# Designing a minibinder for an mRNA interferase

The target is an mRNA interferase from Eubacteriales.

Target sequence: MMEIKRGDIWMVDFGPPEDNEDHLQHSIRPVVIVSNNRANEHSMVLHAVPLTSKINKKRYMPTHVFINGFQAEGLDRHSIALCEQLCCVRYGDLMRQVGKVSTFQMLKITLGMQIQLGMVGKYNE

Starting minibinder: SNKEKLLQKIEKYLKKKGNVSPDTQQRALQRVRRLLDEQGEDFDPDDIDEDDIEELVRLLIRYFQ

Backbone model:
């Protein structure tokens, strides 16, 4: 059984275009695993945030988190973590681990997800 | 400690913004501390560049607004 940890970067096969309409033509995408490790050990369903190398867009959105590729193991270029596209990933769709983000990068992704999910401020959630 | 060094950097940048109340600064620092306590201190604050600290500060401000 593959060992999958929060913060790992995996290539994921999101399935054939017929299931996702034609605008999702690159079915294999890198993602950061964001589900907790107890869930990762015991579930066939994981949660992840996709990465894009198209870094020239919307860097001012709080849910688009910059990932310095030279400070993340296994990356060879800068990326944006698209926290608003947090999604389920089936264990069987994980292809290979390509790296992992740093603890600091995971802190940024965590805040980006919390903003997207409305988990802001204890009394305003 | 690495956690305390990171918190000091974040506090410096929060004060630089000039429009963040002391209460919001304290809440932001407490939030980072809580998250780091859950994840450990396996990082070197000296390897984090200024742009990354500024992005974290923007995320924190947005989180408390």
């Amino acid at each position: 059984m593959m060992e999958i940890k929060r913060g790992d970067i995996w290539m994921v096969d999101f399935g054939p275009p017929e299931d996702n309409e034609d605008h999702l033509q690159h079915s294999i995408r890198p993602v950061v695993i964001v589900s907790n490790n107890r869930a990762n050990e015991h579930s066939m369903v994981l949660h992840a945030v996709p990465l894009t190398s198209k870094i020239n867009k919307k860097r001012y959105m709080p849910t688009h988190v910059f990932i310095n590729g030279f400070q993340a193991e296994g990356l060879d270029r800068h990326s944006i973590a698209l926290c608003e596209q947090l999604c389920c990933v089936r264990y069987g769709d994980l292809m290979r681990q390509v790296g992992k983000v740093s603890t600091f990068q995971m802190l940024k992704i965590t805040l980006g997800m919390q903003i997207q999910l409305g988990m802001v401020g204890k009394y305003n959630e | 400690s690495n956690k305390e060094k990171l918190l000091q950097k974040i506090e410096k940048y929060l004060k630089k913004k000039g429009n963040v109340s002391p209460d919001t600064q304290q809440r932001a620092l407490q939030r980072v501390r809580r998250l780091l306590d859950e994840q450990g201190e396996d990082f070197d604050p000296d390897d984090i560049d200024e742009d990354d600290i500024e992005e974290l500060v923007r995320l924190l401000i947005r989180y408390f607004q």

All structures here are computer models, and every effect on binding is predicted from them rather than measured.

## Round 1

Before we order Pro45Glu + Tyr63Val, is it predicted to hurt binding? No, it helps by a large margin, and both swaps carry forward.

On the binder's third helix, Tyr63 lay against the target's Leu111, Gln114, Met119 and Val120. The smaller Val63 nestles among Ile115, Val120 and Tyr123, and its backbone hydrogen-bonds to that of the target's Lys122. Binder loop position 45 makes no steady contact either way. A compact side chain may let the two backbones meet, though this round cannot divide the credit.

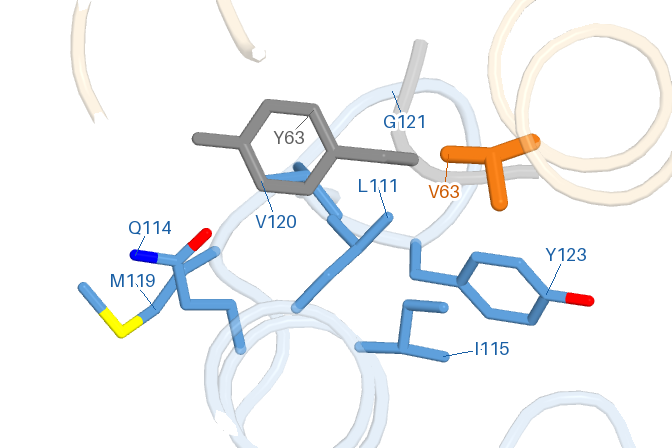
Tyr63Val near the target's Ile115, Val120 and Tyr123, with the old side chain gray, the new one orange and target residues blue. Dashes in these pictures mark polar contacts in a single prediction; a bond that most other predictions lack is treated as absent in the text.

## Round 2

Should we consider Gln39Phe + Glu55Trp a downgrade from the best design so far? Yes, a predicted downgrade.

On the binder's second helix, Phe39 keeps the glutamine's contacts with the target's Thr103 and Leu107 and adds Met106. On the third, Trp55 touches the target's Val65 and Lys108 but cannot form the salt bridge Glu55 made with that lysine. The added hydrophobic contact does not pay off, though either swap could be responsible.

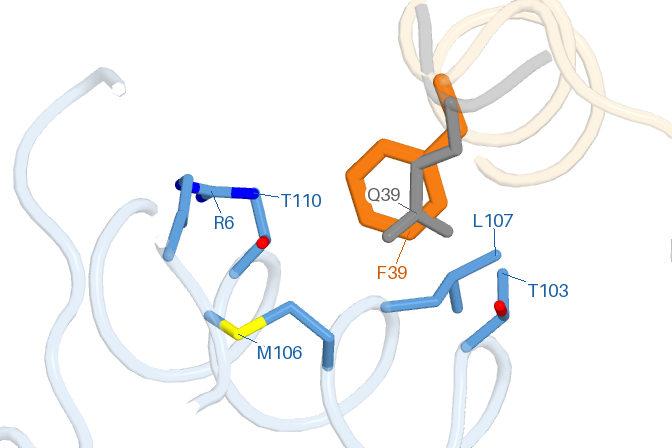
Gln39Phe beside the target's Thr103, Met106 and Leu107.

## Round 3

Is Val63Phe an upgrade for predicted binding? No, it is a downgrade.

The binder's new ring leaves the target's Ile115, Val120 and Tyr123 for Leu111, Gln114 and Asn124, and the backbone hydrogen bond moves from Lys122 to Gly121. This partly resembles the original tyrosine's position, suggesting that an aromatic ring is too bulky for the valine's niche.

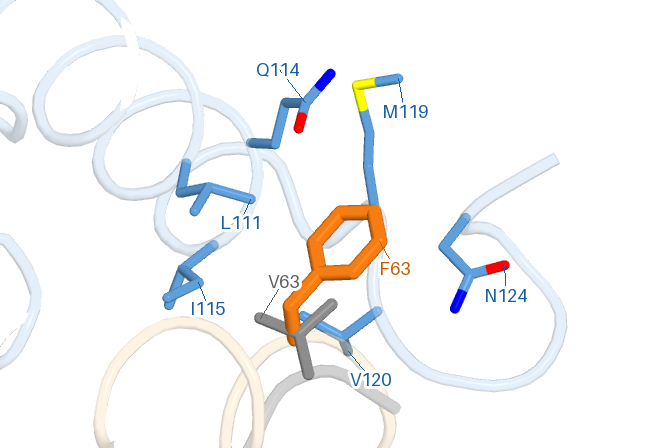
Val63Phe near the target's Leu111, Gln114 and Asn124, with the old binder overlaid on the new pose.

## Round 4

Suppose our budget covers only predicted improvements: does Phe43Ile qualify? It does; modelled binding goes up, and we keep the swap.

This binder loop residue shifts from the target's Thr103 to Phe104, which the binder's Ile53 now touches too. The branched chain plausibly helps close a hydrophobic cluster around that ring. The gain comes even though the binder's Arg31 loses its hydrogen bond to the target's Gln114.

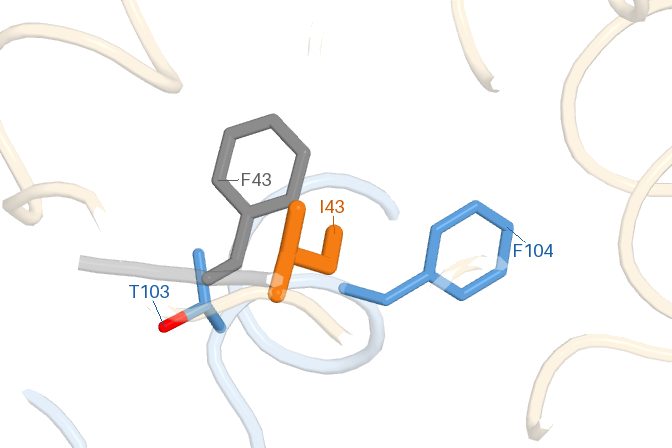
Phe43Ile beside the target's Thr103 and Phe104.

## Round 5

Should we expect Leu59Met + Arg62Asn to leave binding intact, or change it? The prediction is a change for the better, and both swaps join the best design so far.

On the binder's third helix, Met59 retains the leucine's contacts with the target's Val65 and Leu111 but lets go of Lys108. Arg62 rested against the target's Pro62 and Ile115. Asn62 stays by the proline, touches and hydrogen-bonds to Tyr123, and bonds through its backbone to Lys122. A short polar residue may suit this target loop, but neither swap is tested alone.

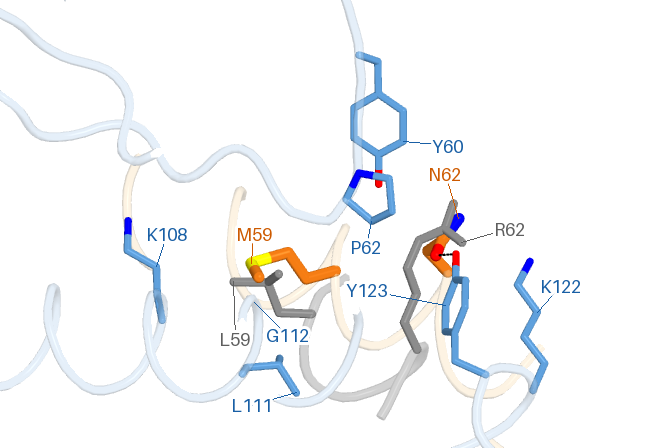
Leu59Met + Arg62Asn near the target's Pro62, Leu111, Lys122 and Tyr123.

## Round 6

Would Asp52Glu + Ile53Val hurt predicted binding? No, it is essentially neutral, and we keep neither swap.

On the binder's third helix, Glu52 preserves the salt bridge to the target's Lys108 and reaches farther, hydrogen-bonding to Gln105 and the backbone of Asn68. The binder's Val53 touches the target's Phe104, as isoleucine did. Extra hydrogen bonds need not help, perhaps because polar groups must give up water to make them.

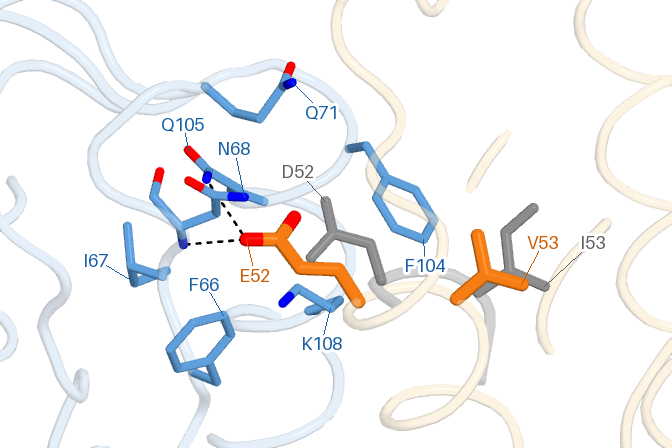
Asp52Glu + Ile53Val near the target's Asn68, Phe104, Gln105 and Lys108.

## Round 7

Does Phe64Lys count as a step down from the best design so far? Yes, predicted binding falls.

Near the binder's C-terminus, Phe64 rests on the target's Gly121, whereas lysine finds no steady partner. The binder's Asp52, Glu55 and Leu56 also lose some packing. Glycine leaves its backbone exposed, and a flat ring may cover that surface better than a flexible, charged chain.

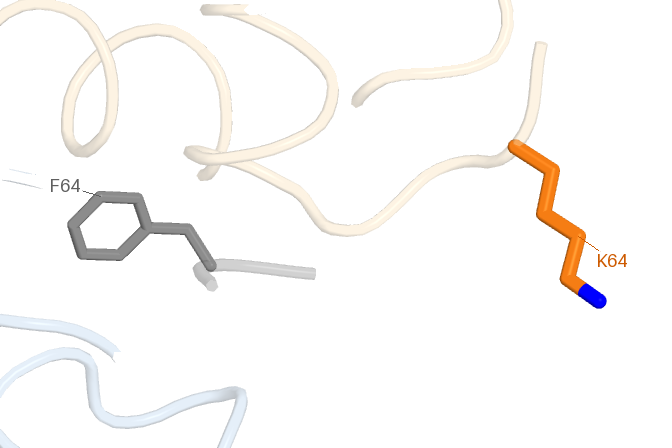
Phe64Lys, with the old binder overlaid on the new pose and no target residue near enough to draw.

## Round 8

Is Asp52Glu by itself an upgrade? No, the model calls it a sideways move, and Asp52 stays.

The binder's glutamate again touches the target's Phe104 and pairs with Lys108, this time without the extra hydrogen bonds of round 6. Either acid appears able to do this job.

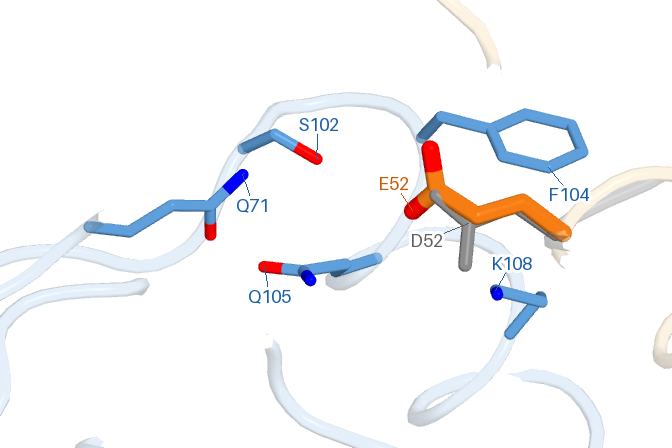
Asp52Glu beside the target's Phe104 and Lys108.

## Round 9

If we pay only for expected gains, does Arg31Leu qualify? It does not; predicted binding is flat.

On the binder's second helix, Arg31 leans against the target's Leu111 and Val120, while leucine reaches only Val120. The arginine's hydrogen bonds come and go between models, so its charged tip may contribute little.

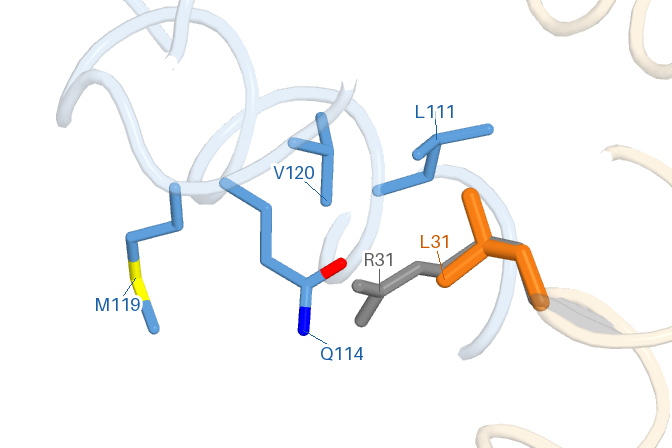
Arg31Leu near the target's Leu111 and Val120.

## Round 10

Should we expect Met59Thr + Asn62Glu to change binding? The prediction leaves it intact, so the best design so far stands.

The binder's shorter Thr59 gives up the target's Val65 and Leu111 for Pro62. The binder's Glu62 keeps the hydrogen bonds to the target's Lys122 and Tyr123 and adds a salt bridge with the lysine. A better charge match may offset lost hydrophobic contact, or both swaps may matter little.

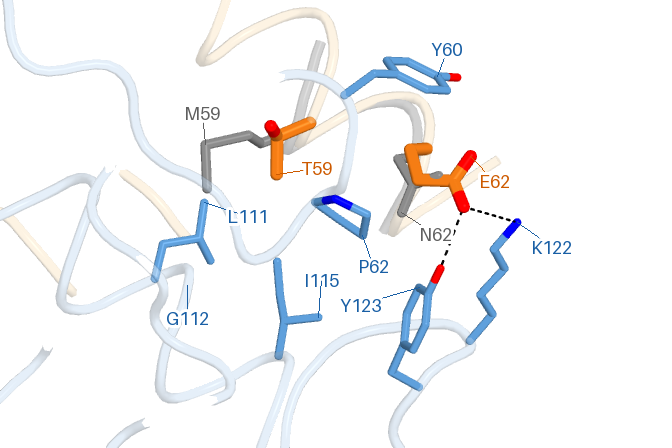
Met59Thr + Asn62Glu near the target's Pro62, Lys122 and Tyr123.

## Round 11

Before Ile48Phe + Phe64Lys goes on the order sheet, is it expected to hurt? Yes, predicted binding suffers.

In the binder's loop, Phe48 touches the target's Phe104 just as isoleucine did, while Lys64 again loses hold of the target's Gly121. The lysine was unfavorable alone, so we can say only that Phe48 does not rescue it.

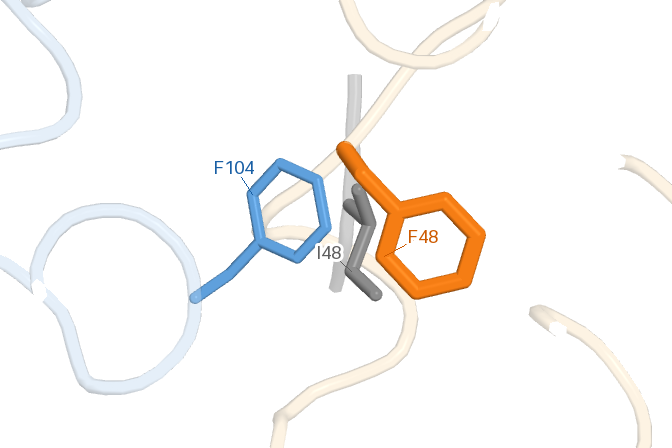
Ile48Phe beside the target's Phe104.

## Round 12

Should Met59Phe + Phe64His be considered a downgrade? Yes, the model puts it below the best design so far.

The binder's Phe59 moves off the target's Val65 and Leu111 toward Met61 and Pro62, and its neighbor Asn62 loses the target's Tyr123. The binder's His64 only grazes the target's Val120 and Gly121. A bulky ring at 59 or a more polar one at 64 could each explain the drop.

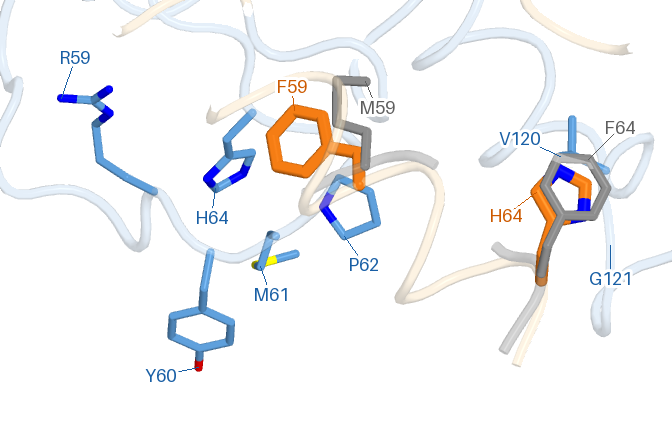
Met59Phe + Phe64His near the target's Met61, Pro62, Val120 and Gly121.

## Round 13

Is Leu35Asp + Val63Leu an upgrade? No, it is a predicted downgrade.

On the binder's second helix, Leu35 spans the target's Leu107, Thr110 and Leu111. Aspartate reaches only Leu107 and brings a charge to a largely hydrophobic patch. The binder's Leu63 keeps the target's Ile115 but drifts toward Leu111 and Gln114, its backbone bonding to Gly121 instead of Lys122, much as Phe63 did. Both swaps are plausible culprits.

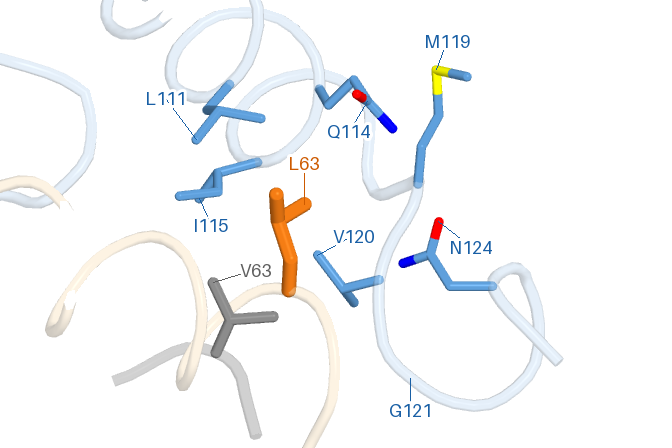
Val63Leu near the target's Leu111, Gln114, Ile115 and Gly121.

## Round 14

With a budget for improvements only, does Glu55Arg make the cut? It does not; predicted binding stays level.

The binder's Glu55 touches the target's Val65 and Phe66, hydrogen-bonds to the Phe66 backbone and pairs with Lys108. Arginine keeps only the touch on Phe66. Elsewhere, the binder's Arg58 and Met59 pick up the target's Tyr60, but the contacts do not clearly explain why reversing the charge is tolerated. This also cautions against blaming round 2 on the lost salt bridge alone.

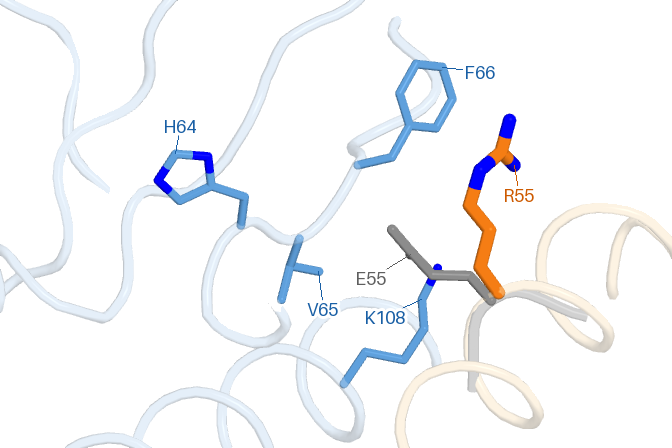
Glu55Arg near the target's Val65, Phe66 and Lys108.

## Round 15

Will Phe64Ile leave binding intact, or change it? We expect a change for the worse.

The binder's isoleucine merely brushes the target's Val120, Gly121 and Lys122, and the same third-helix packing slips as in round 7. Being hydrophobic is apparently not enough: taken with lysine and histidine, this points to the value of a flat, nonpolar ring.

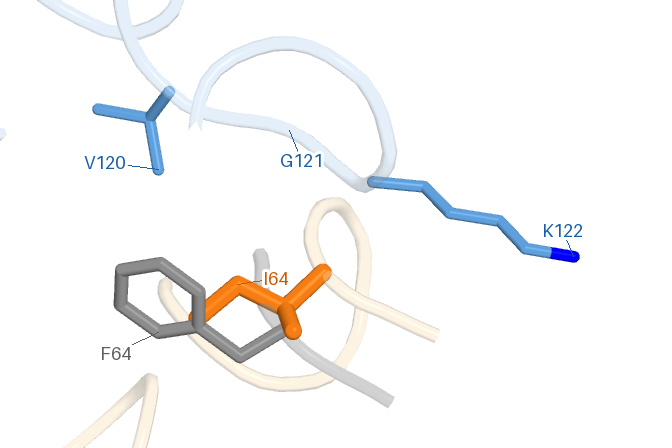
Phe64Ile beside the target's Val120, Gly121 and Lys122.

## Round 16

Would Leu35Glu hurt binding if we ordered it? Yes, according to the prediction.

Like aspartate, the binder's glutamate keeps the target's Leu107 but loses Thr110 and Leu111. With no second swap to share the blame, we have firmer grounds to infer that this patch disfavors an acidic side chain.

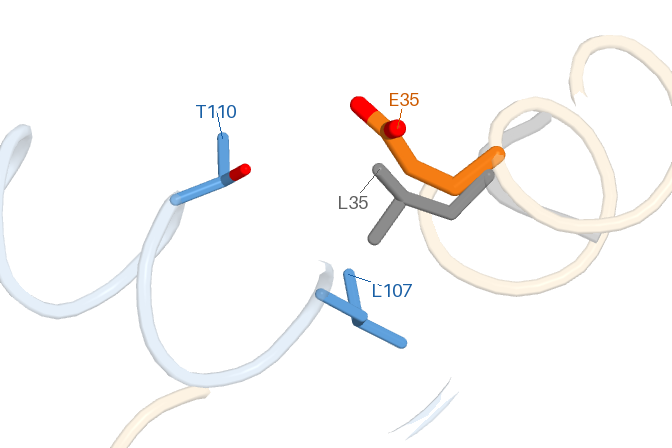
Leu35Glu near the target's Leu107 and Thr110, with the old binder overlaid on the new pose.

## Round 17

Should we regard Leu35Phe as a downgrade from the best design so far? Yes, modelled binding weakens.

The binder's ring settles against the target's Thr103 and Leu107, abandoning Thr110 and Leu111, and the binder's Arg31 and Leu36 lose contacts as well. Phenylalanine is hydrophobic, so shape probably matters here alongside polarity.

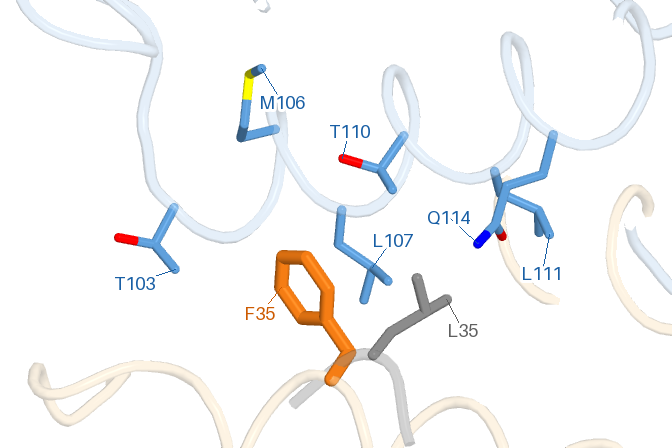
Leu35Phe near the target's Thr103, Leu107, Thr110 and Leu111.

## Round 18

Is Leu35Met an upgrade? No, it is predicted to be a lateral move, and leucine stays.

The binder's methionine preserves the contacts with the target's Leu107, Thr110 and Leu111. Nonpolar, flexible and close to leucine in size, it seems to fill the space that the acids and the ring do not.

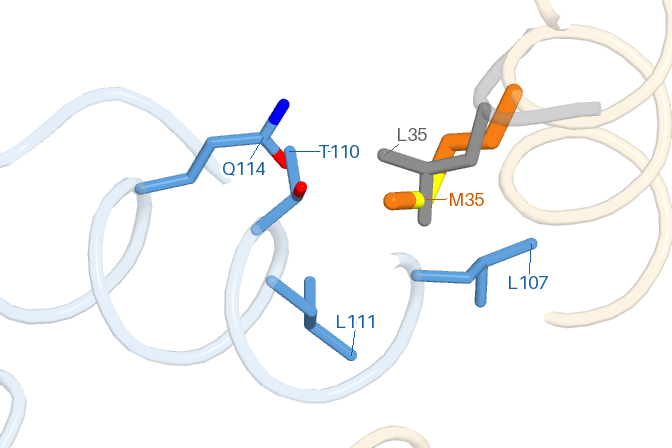
Leu35Met beside the target's Leu107, Thr110 and Leu111.

## What does this target want from a binder?

The best design overall comes from round 5 and carries Phe43Ile + Pro45Glu + Leu59Met + Arg62Asn + Tyr63Val. It is predicted to bind far better than the start, with a confidently modelled interface.

Final sequence: SNKEKLLQKIEKYLKKKGNVSPDTQQRALQRVRRLLDEQGEDIDEDDIDEDDIEELVRMLINVFQ

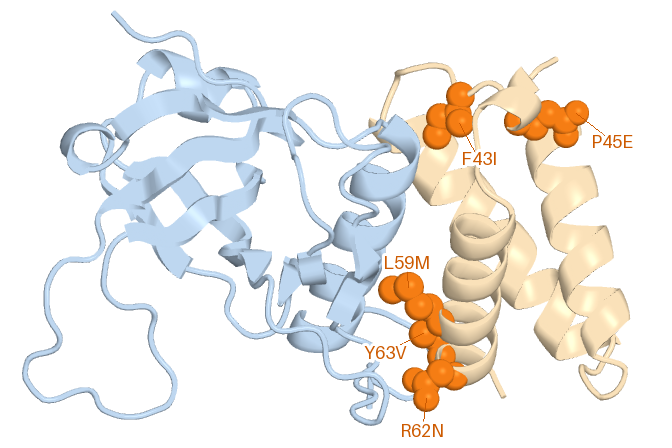
The final complex, with the target pale blue, the binder pale orange and side chains that differ from the start as orange spheres.

The predictions favor aliphatic side chains along the target's helical face at Phe104, Leu107 and Leu111. Binder position 35 takes leucine or methionine, and 43 prefers isoleucine to phenylalanine. The binder's Ile48 and Ile53 help surround Phe104, while Met59 touches Leu111. Leu6, Leu36, Leu56 and Leu60 complete the binder's hydrophobic face but are never varied.

At the target's loop from Val120 to Tyr123, the models favor a compact valine at binder position 63 and phenylalanine at 64. Asparagine or glutamate at binder position 62 can supply hydrogen bonds, though each is tested only with another swap. Either acid at binder position 52 pairs with the target's Lys108, and positions 31 and 55 tolerate some very different replacements.

The predictions argue against an acid or aromatic ring at binder position 35, a bulky ring at 63, and giving up the phenylalanine at 64.